# Mutating an antibody Fv against the bacterial RNA-binding protein KhpA

The target, KhpA: MRDLIEAIVKALVDRPEEVQIKEVIGDHAHVLELRVAKEDLGKVIGKGGAHASAIRTIMAAASGKEKKRYILEIIEF

The starting Fv, with each chain numbered sequentially: VH: QVQLVQSGAEVKKPGASVKVSCKASGYSFTYLRSHWVRQAPGQGLEWMGYIYPFTGYTKYNEKFKGKATMTSDTSASTAYMELSSLRSDDTAVYYCARRGQDDFLPFSYWGQGTTVTVSS VL: DIVMTQSPSTLSASVGDRVTITCKASQSIQFFLAWYQQKPGKAPKLLISDADTLQSGVPSRFSGSGSGTEFTLTISSLQPDDFATYFCQQSFSGPRTFGQGTKLEIK

Computed backbone of the complex, before any changes:
């Protein structure tokens, strides 16, 4: 899951070298903490959250195979 | 449906402390940050910080470090903010708030506010 | 901190008027700008997210525009229910900051 989301985000941003994902394992979910360059936030979130919503939809579909709940958290700068 | 219900108004003397509660319902409290916003009488809005119940991580506006302490109880779906060493300029309405469905979105959901009055 | 400056601070207008409120950011905030309406004794109500996205249940006479550093809120035909204070807020960079507010007074 981490590698999938990282690949998607790196394709969206201008500074792929600044993309970082930390996985934090909770009792009921895995939280992926995403950091990007400040200037790339708009490219990851999109207007109305459209890009982030699409990423979360793909994540939900892919997580069914792993039988784990994943939560994407984009870290505020 | 998302609801944030705050504790009732407080009247305190200078030097006292107050703890405001914000009970959440209608969403997964553990995995969404609870934000606090201050509004002094006749003034604008000031973001105070947040708590992330999943990790217990807190981020404070530097202006309120040492004044505010944010905690949460995930079993009760409740966020707390304690204000210490109260002064008259701490008199304000304190709101809890939650962002919309995505990160960096503005506050779609607000508690009703808790008035804290600090007077001699 | 990103300073959000609203103009005007107070606006008097009549029912049916078109009104425009401006919000300026001290540095680029991309599209991460919101508009809130607040009535006396009430919590703020979100009207517009991402500079121009109208929230569910908000009348279509409200609209927003702008990006980068300059943003506007427009009410195309002012109604009596629109008497309130309006705030902009950036959520691009911490700490989140609000404009000082615009009090809309209806004659």

All structures and binding effects here are predicted by a model, and experiments might show something different.

## Heavy D103E and light F32W

With heavy D103E and light F32W, computed binding drops sharply. In the parent, heavy Asp103 forms a salt bridge with target Arg56, rests against Ile74 and hydrogen-bonds to its backbone. Light Phe32 lies on target Leu41, Gly42 and Ile45. The mutant cannot be placed reliably on KhpA. Both new side chains are larger, so crowding is possible, but neither can be singled out.

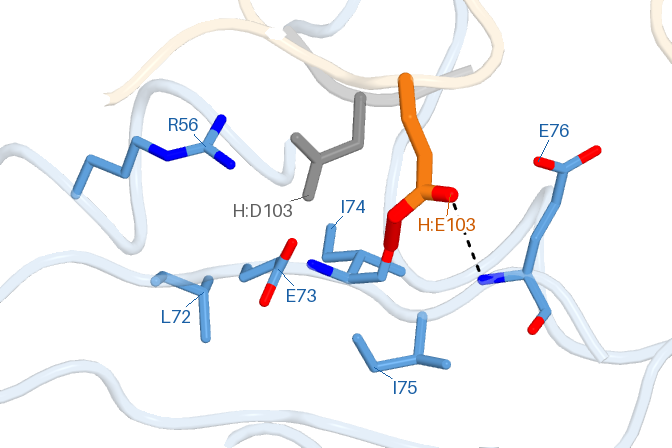
Heavy D103E near target Arg56 and Ile74, with the old side chain in gray, the new one in orange and target residues in blue. In every panel, a dashed line is a polar contact in that particular model; only those that persist from model to model count as bonds in the text.

## Heavy Y31W and light F31I

Heavy Y31W with light F31I makes the modelled interaction much weaker. The parent's heavy Tyr31 covers target Ala29, Val31 and Ile71, while light Phe31 lies along target Gly42, Gly46 and Lys47. Flat rings can settle closely onto the exposed backbone of glycines, which a branched isoleucine may do less well. However, this mutant's binding position is too uncertain to show what changes.

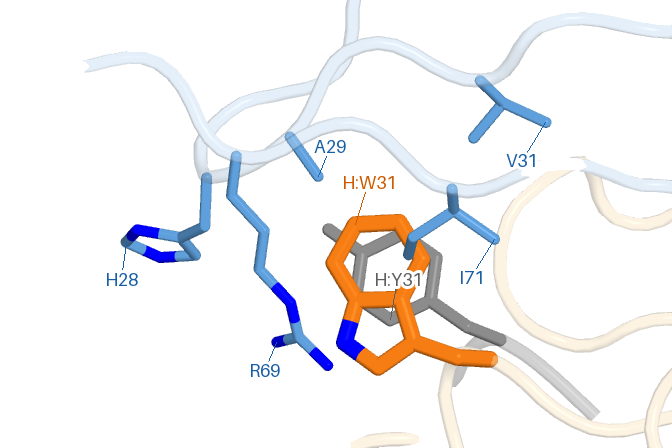
Heavy Y31W, laid onto the parent's pose, near target Ala29, Val31 and Ile71.

## Heavy R33V

Computed binding goes down with heavy R33V. Arg33, in CDR-H1, lies against target Glu73 and pairs with its charge. Valine is short and neutral, and makes no lasting contact. Light Ser93 gains packing against target Lys38, but this apparently cannot replace the salt bridge.

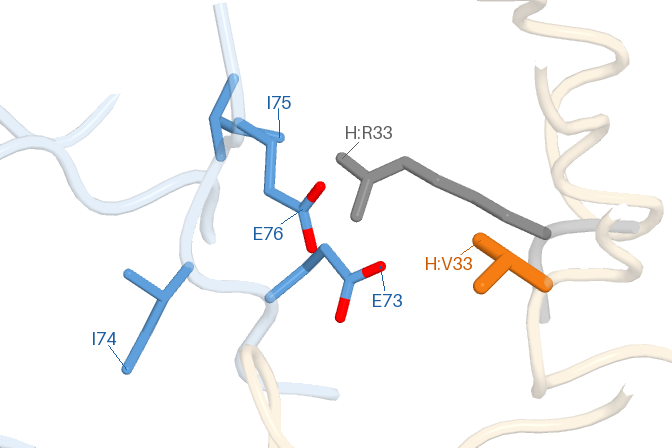
Heavy R33V beside target Glu73, Ile74 and Glu76.

## Heavy Y31F and F104D

The modelled interaction weakens when heavy Y31F is combined with heavy F104D. Heavy Phe31 keeps the tyrosine's contacts with target Ala29, Val31 and Ile71. In CDR-H3, Phe104 touches target Leu41, Ile45, Ile74, Ile75 and Glu76, whereas the small, charged Asp104 finds no steady partner. That loss is the likelier cause, even though neighbouring heavy Leu105 picks up target Ile45.

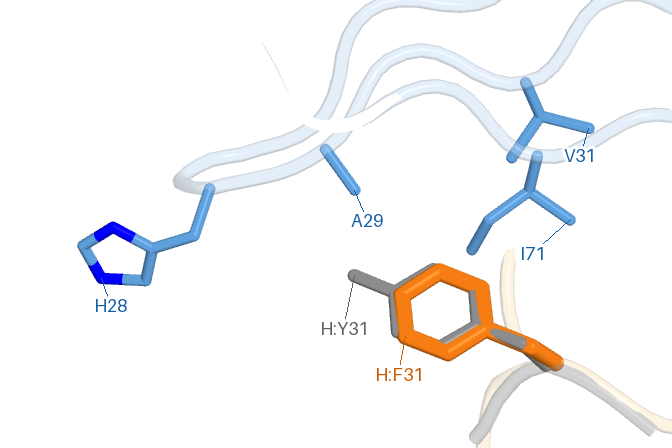
Heavy Y31F beside target Ala29, Val31 and Ile71.

## Heavy S28D and Y31F

Pairing heavy S28D with heavy Y31F raises computed binding, and this mutant becomes the parent. Ser28 in CDR-H1 only grazes target Arg69, but Asp28 forms a salt bridge with it. Heavy Phe31 also reaches Arg69 while keeping the hydrophobic patch covered. Elsewhere, heavy Leu105 gains target Ile45, and heavy Phe104 leaves target Leu41, Ile75 and Glu76. The new charge pair is a plausible source of the gain, though neither mutation is tested alone.

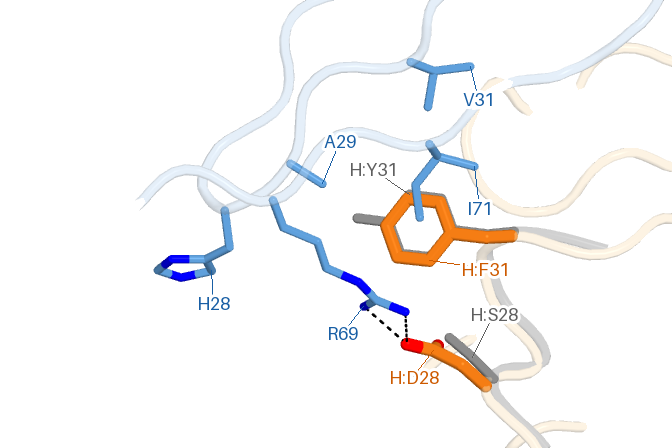
Heavy S28D and Y31F with target Ala29, Val31, Arg69 and Ile71.

## Heavy F104E and light G94V

With heavy F104E and light G94V, the modelled interaction gets stronger, and both are carried forward. In this parent, heavy Phe104 rests only on target Gly48, and Glu104 does the same, so removing the ring probably costs little. Light Val94, in CDR-L3, keeps the glycine's backbone hydrogen bond to target Phe77 and adds packing against that residue. Heavy Arg33 also gains a hydrogen bond to the target's Ile74 backbone, and heavy Asp103 meets target Ala52. The credit belongs to the pair.

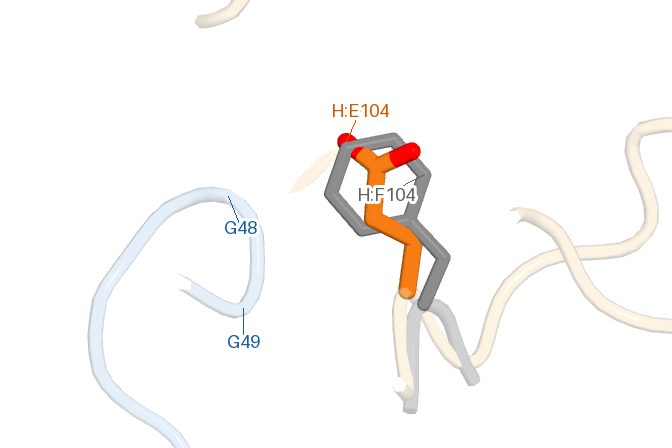
Heavy F104E next to target Gly48 and Gly49.

## Light S93E

Light S93E leaves computed binding about level, so the parent is kept. Ser93 in CDR-L3 hydrogen-bonds to target Lys38. Glutamate turns this into a salt bridge and also touches target Phe77. The cost of taking a flexible, charged side chain out of water may cancel the benefit of these contacts.

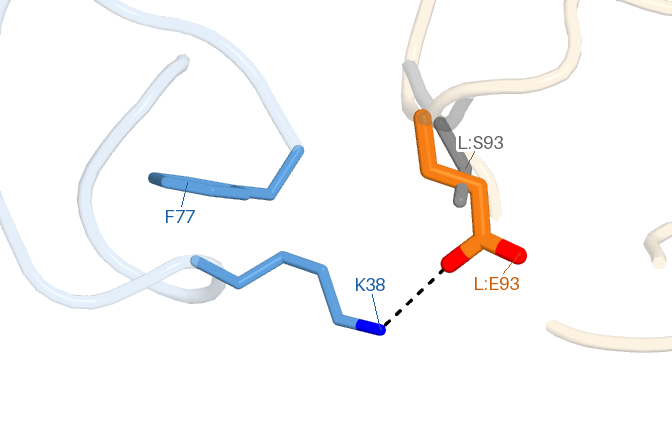
Light S93E with target Lys38 and Phe77.

## Heavy Y52F

Computed binding goes up with heavy Y52F, giving a new parent. Tyr52 in CDR-H2 leans on target Glu73, and Phe52 keeps that contact while adding target Val31. Removing the hydroxyl probably suits this nonpolar neighbour. CDR-H3 also rearranges: Glu104 moves from target Gly48 to Ile45 and Ile74, and takes over the salt bridge to target Arg56 from heavy Asp103. Part of the gain may therefore arise away from the mutation.

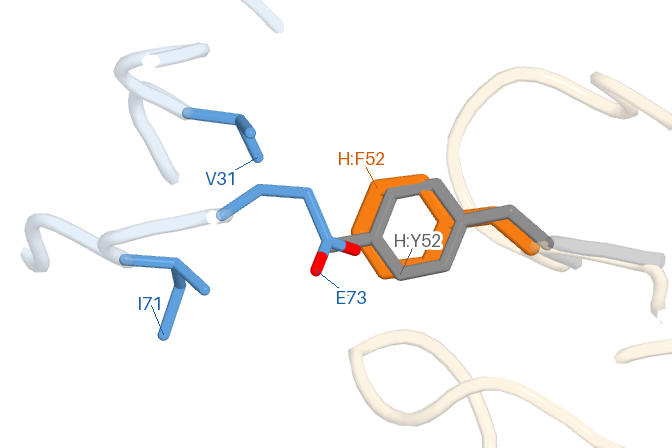
Heavy Y52F among target Val31, Ile71 and Glu73.

## Heavy F31M and F52L

Together, heavy F31M and F52L weaken the modelled interaction greatly. Met31 keeps target Ile71 but loses Ala29 and Arg69, and Leu52 keeps target Glu73 but loses Val31. Heavy Glu104 also gives up target Ile45 and hands the Arg56 salt bridge back to heavy Asp103. Both replacements are hydrophobic, which suggests that the shape of a ring matters at one or both positions.

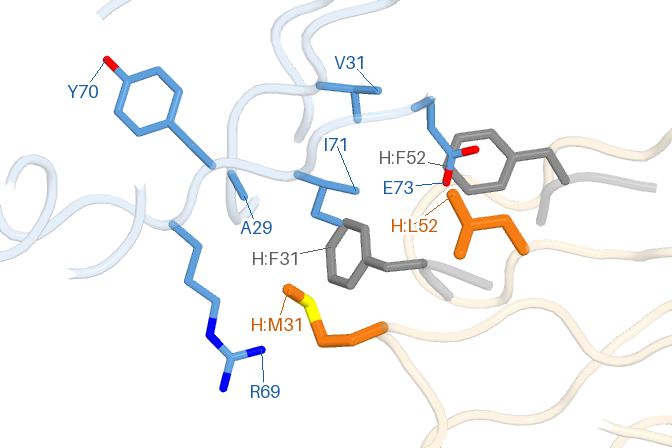
Heavy F31M and F52L with target Ala29, Val31, Arg69, Ile71 and Glu73.

## Heavy E104Y and light R96N

Heavy E104Y plus light R96N sends computed binding far down. Tyr104 contacts target Leu41, Ile45 and Glu76 and hydrogen-bonds to the backbone of Ile75 and Phe77, but lacks the glutamate's salt bridge to Arg56, which heavy Asp102 now supplies. In CDR-L3, Arg96 pairs with target Glu76, whereas Asn96 has no stable contact. Heavy Arg33 also loses its bond to the target backbone. The tyrosine's new contacts do not rescue the mutant, possibly because the charge at light 96 matters more.

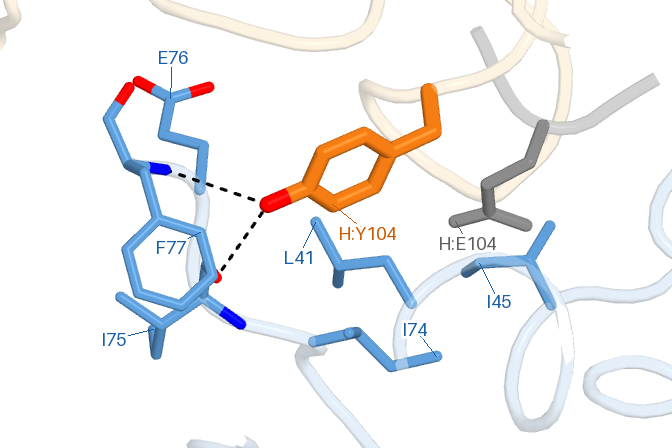
Heavy E104Y, with the parent laid onto the new pose, near target Leu41, Ile45 and Ile74 through Phe77.

## Heavy D102T and E104S

The mutant carrying heavy D102T and E104S has a weaker modelled interaction. Asp102 in CDR-H3 only skims the target, while Thr102 hydrogen-bonds to the backbone of target Gly48. Ser104 also sits by Gly48, without the glutamate's contacts to target Ile45, Ile74 and Arg56. Since heavy Asp103 resumes the Arg56 salt bridge, lost packing on the isoleucines may be the main cost.

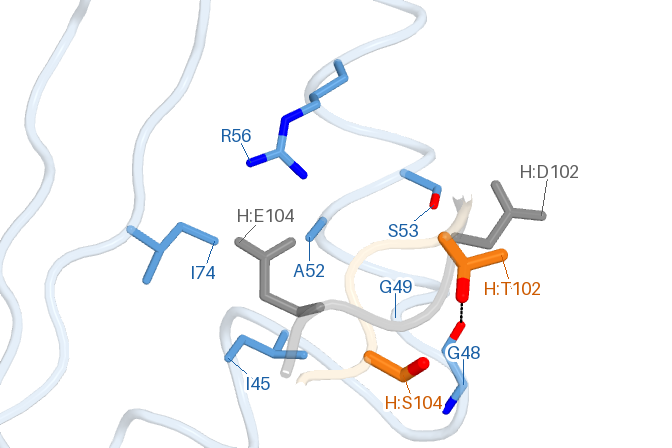
Heavy D102T and E104S with target Ile45, Gly48, Arg56 and Ile74.

## Heavy T55I

Computed binding falls steeply with heavy T55I. Threonine and isoleucine at this CDR-H2 position both just brush target Val24 and Glu33, so the local contacts do not explain the result. Further away, hydrogen bonds disappear between heavy Arg33 and the target's Ile74 backbone, and between light Ser93 and target Lys38, hinting at an indirect effect.

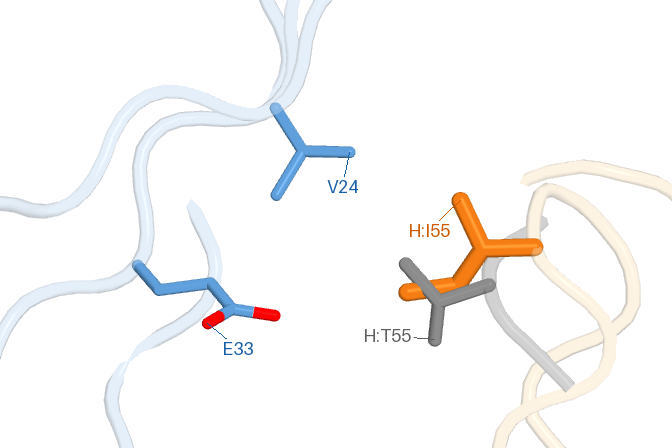
Heavy T55I near target Val24 and Glu33.

## Heavy F52M and light R96G

Combining heavy F52M with light R96G leaves the modelled interaction far weaker. Met52 retains the ring's partners, target Val31 and Glu73, but Gly96 has no side chain to pair with target Glu76. Heavy Arg99 takes up that salt bridge, while heavy Glu104 loses target Ile74 and heavy Leu105 loses target Ile45. Suspicion again falls on the removal of light Arg96, although the methionine may contribute.

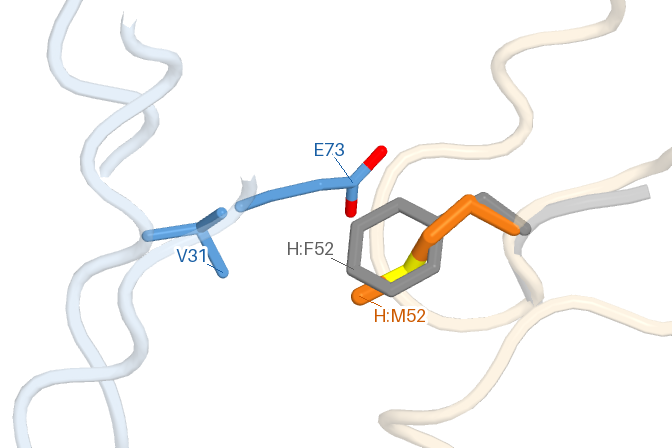
Heavy F52M beside target Val31 and Glu73.

## Heavy F31Y and light F32L

Computed binding hardly moves with heavy F31Y and light F32L, and the parent stays. Heavy Tyr31 touches target Ala29, Arg69 and Ile71 just as phenylalanine does. In CDR-L1, Leu32 holds target Leu41 but loses Gly42 and Ile45, and light Gln30 loses its bond to Gly42. Heavy Leu105 gains contact with target Glu76. Both mutations appear tolerated, unless their effects cancel.

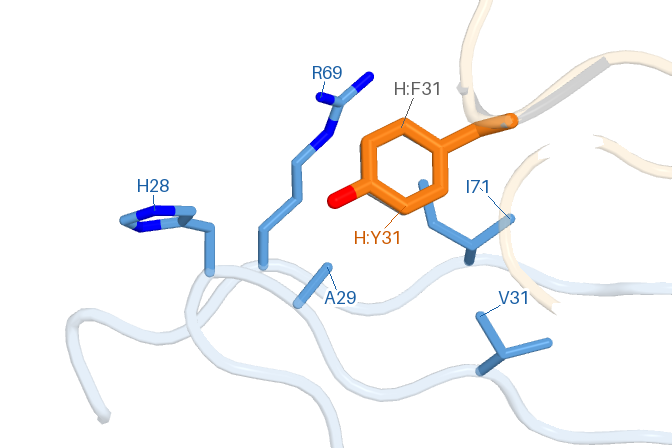
Heavy F31Y beside target Ala29, Arg69 and Ile71.

## Heavy F31I and R33Y

The modelled interaction becomes much weaker with heavy F31I and R33Y. Ile31 reaches only target Ile71. In the parent, heavy Arg33 forms salt bridges with target Glu73 and Glu76 and bonds to the Ile74 backbone, whereas neutral Tyr33 merely rests on Glu73. Heavy Glu104 also leaves target Ile45, Arg56 and Ile74. The result fits the earlier signs that CDR-H1 benefits from a ring at 31 and a positive charge at 33.

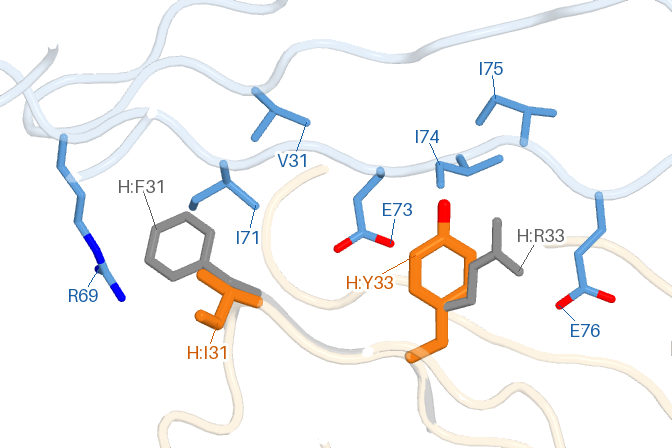
Heavy F31I and R33Y with target Arg69, Ile71, Glu73, Ile74 and Glu76.

## Light Q30Y

Light Q30Y lowers computed binding. Gln30 in CDR-L1 hydrogen-bonds to the backbone of target Glu39 and Gly42, while tyrosine makes only glancing contact with Glu39. A flexible amide can probably meet these backbone groups at angles that a rigid ring cannot.

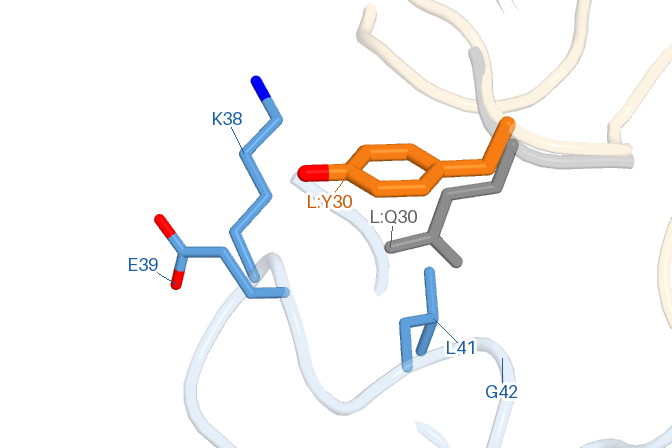
Light Q30Y near target Glu39 and Gly42.

## Light F32Y

With light F32Y, computed binding goes down by a large margin. Tyr32 still touches target Gly42 and gains a hydrogen bond to its backbone, but loses Leu41 and Ile45. Heavy Glu104 also loses target Ile45, Arg56 and Ile74. Leucine seemed tolerated here without reaching Ile45, so the likelier problem is that the hydroxyl draws the ring off Leu41 and disturbs CDR-H3.

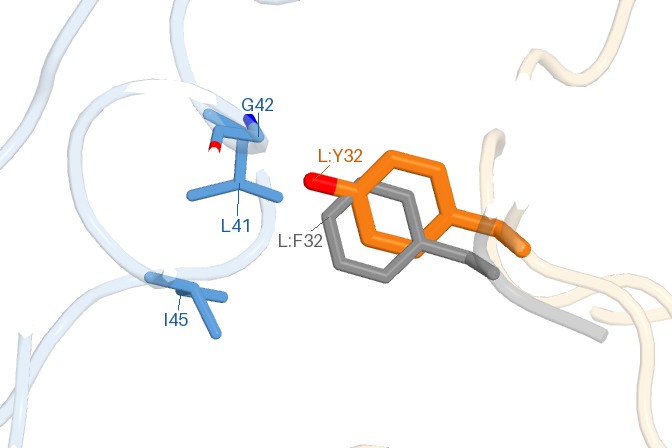
Light F32Y with target Leu41, Gly42 and Ile45.

## The resulting design

The best design is the parent established by heavy Y52F. It carries heavy S28D, Y31F, Y52F and F104E with light G94V. Its modelled interaction is much stronger than that of the starting Fv, and its interface is predicted with confidence.

Its sequence: VH: QVQLVQSGAEVKKPGASVKVSCKASGYDFTFLRSHWVRQAPGQGLEWMGYIFPFTGYTKYNEKFKGKATMTSDTSASTAYMELSSLRSDDTAVYYCARRGQDDELPFSYWGQGTTVTVSS VL: DIVMTQSPSTLSASVGDRVTITCKASQSIQFFLAWYQQKPGKAPKLLISDADTLQSGVPSRFSGSGSGTEFTLTISSLQPDDFATYFCQQSFSVPRTFGQGTKLEIK

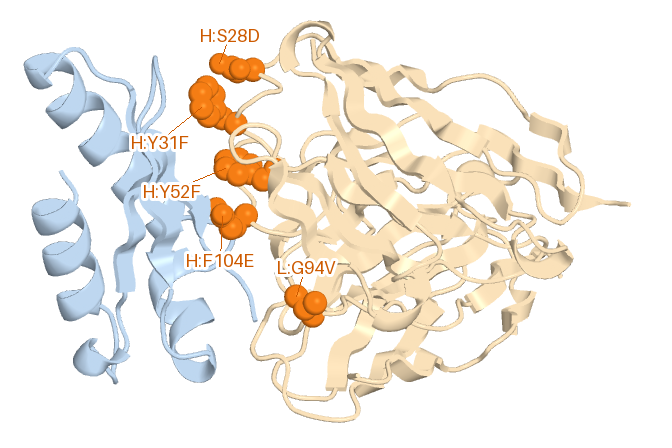
The whole final complex, with KhpA in pale blue, the Fv in pale orange and the side chains that differ from the start as orange spheres.

## What KhpA wants from a binder

The predictions favor complementary charges: arginine at heavy 33 for target Glu73 and Glu76, arginine at light 96 for Glu76, and acidic residues at heavy 28 and 104 for target Arg69 and Arg56, respectively. Only heavy 33 is tested alone, so the others are less certain. At heavy 104, glutamate is also long enough to lie against target Ile45 and Ile74.

They also favor rings over the target's hydrophobic strand surface around Val31 and Ile71, with phenylalanine or tyrosine at heavy 31 and phenylalanine at heavy 52. By the helix bearing target Leu41, light 32 suits phenylalanine or perhaps leucine, and light 30 suits a glutamine that bonds to the backbone. Valine at light 94 adds packing at the target's C-terminal end.

The predictions argue against removing either arginine, replacing the heavy 31 and 52 rings with aliphatic side chains, adding a hydroxyl or extra bulk at light 32, and placing tyrosine at light 30 or isoleucine at heavy 55. A new hydrogen bond or salt bridge does not by itself raise computed binding, so weigh each against the contacts it displaces.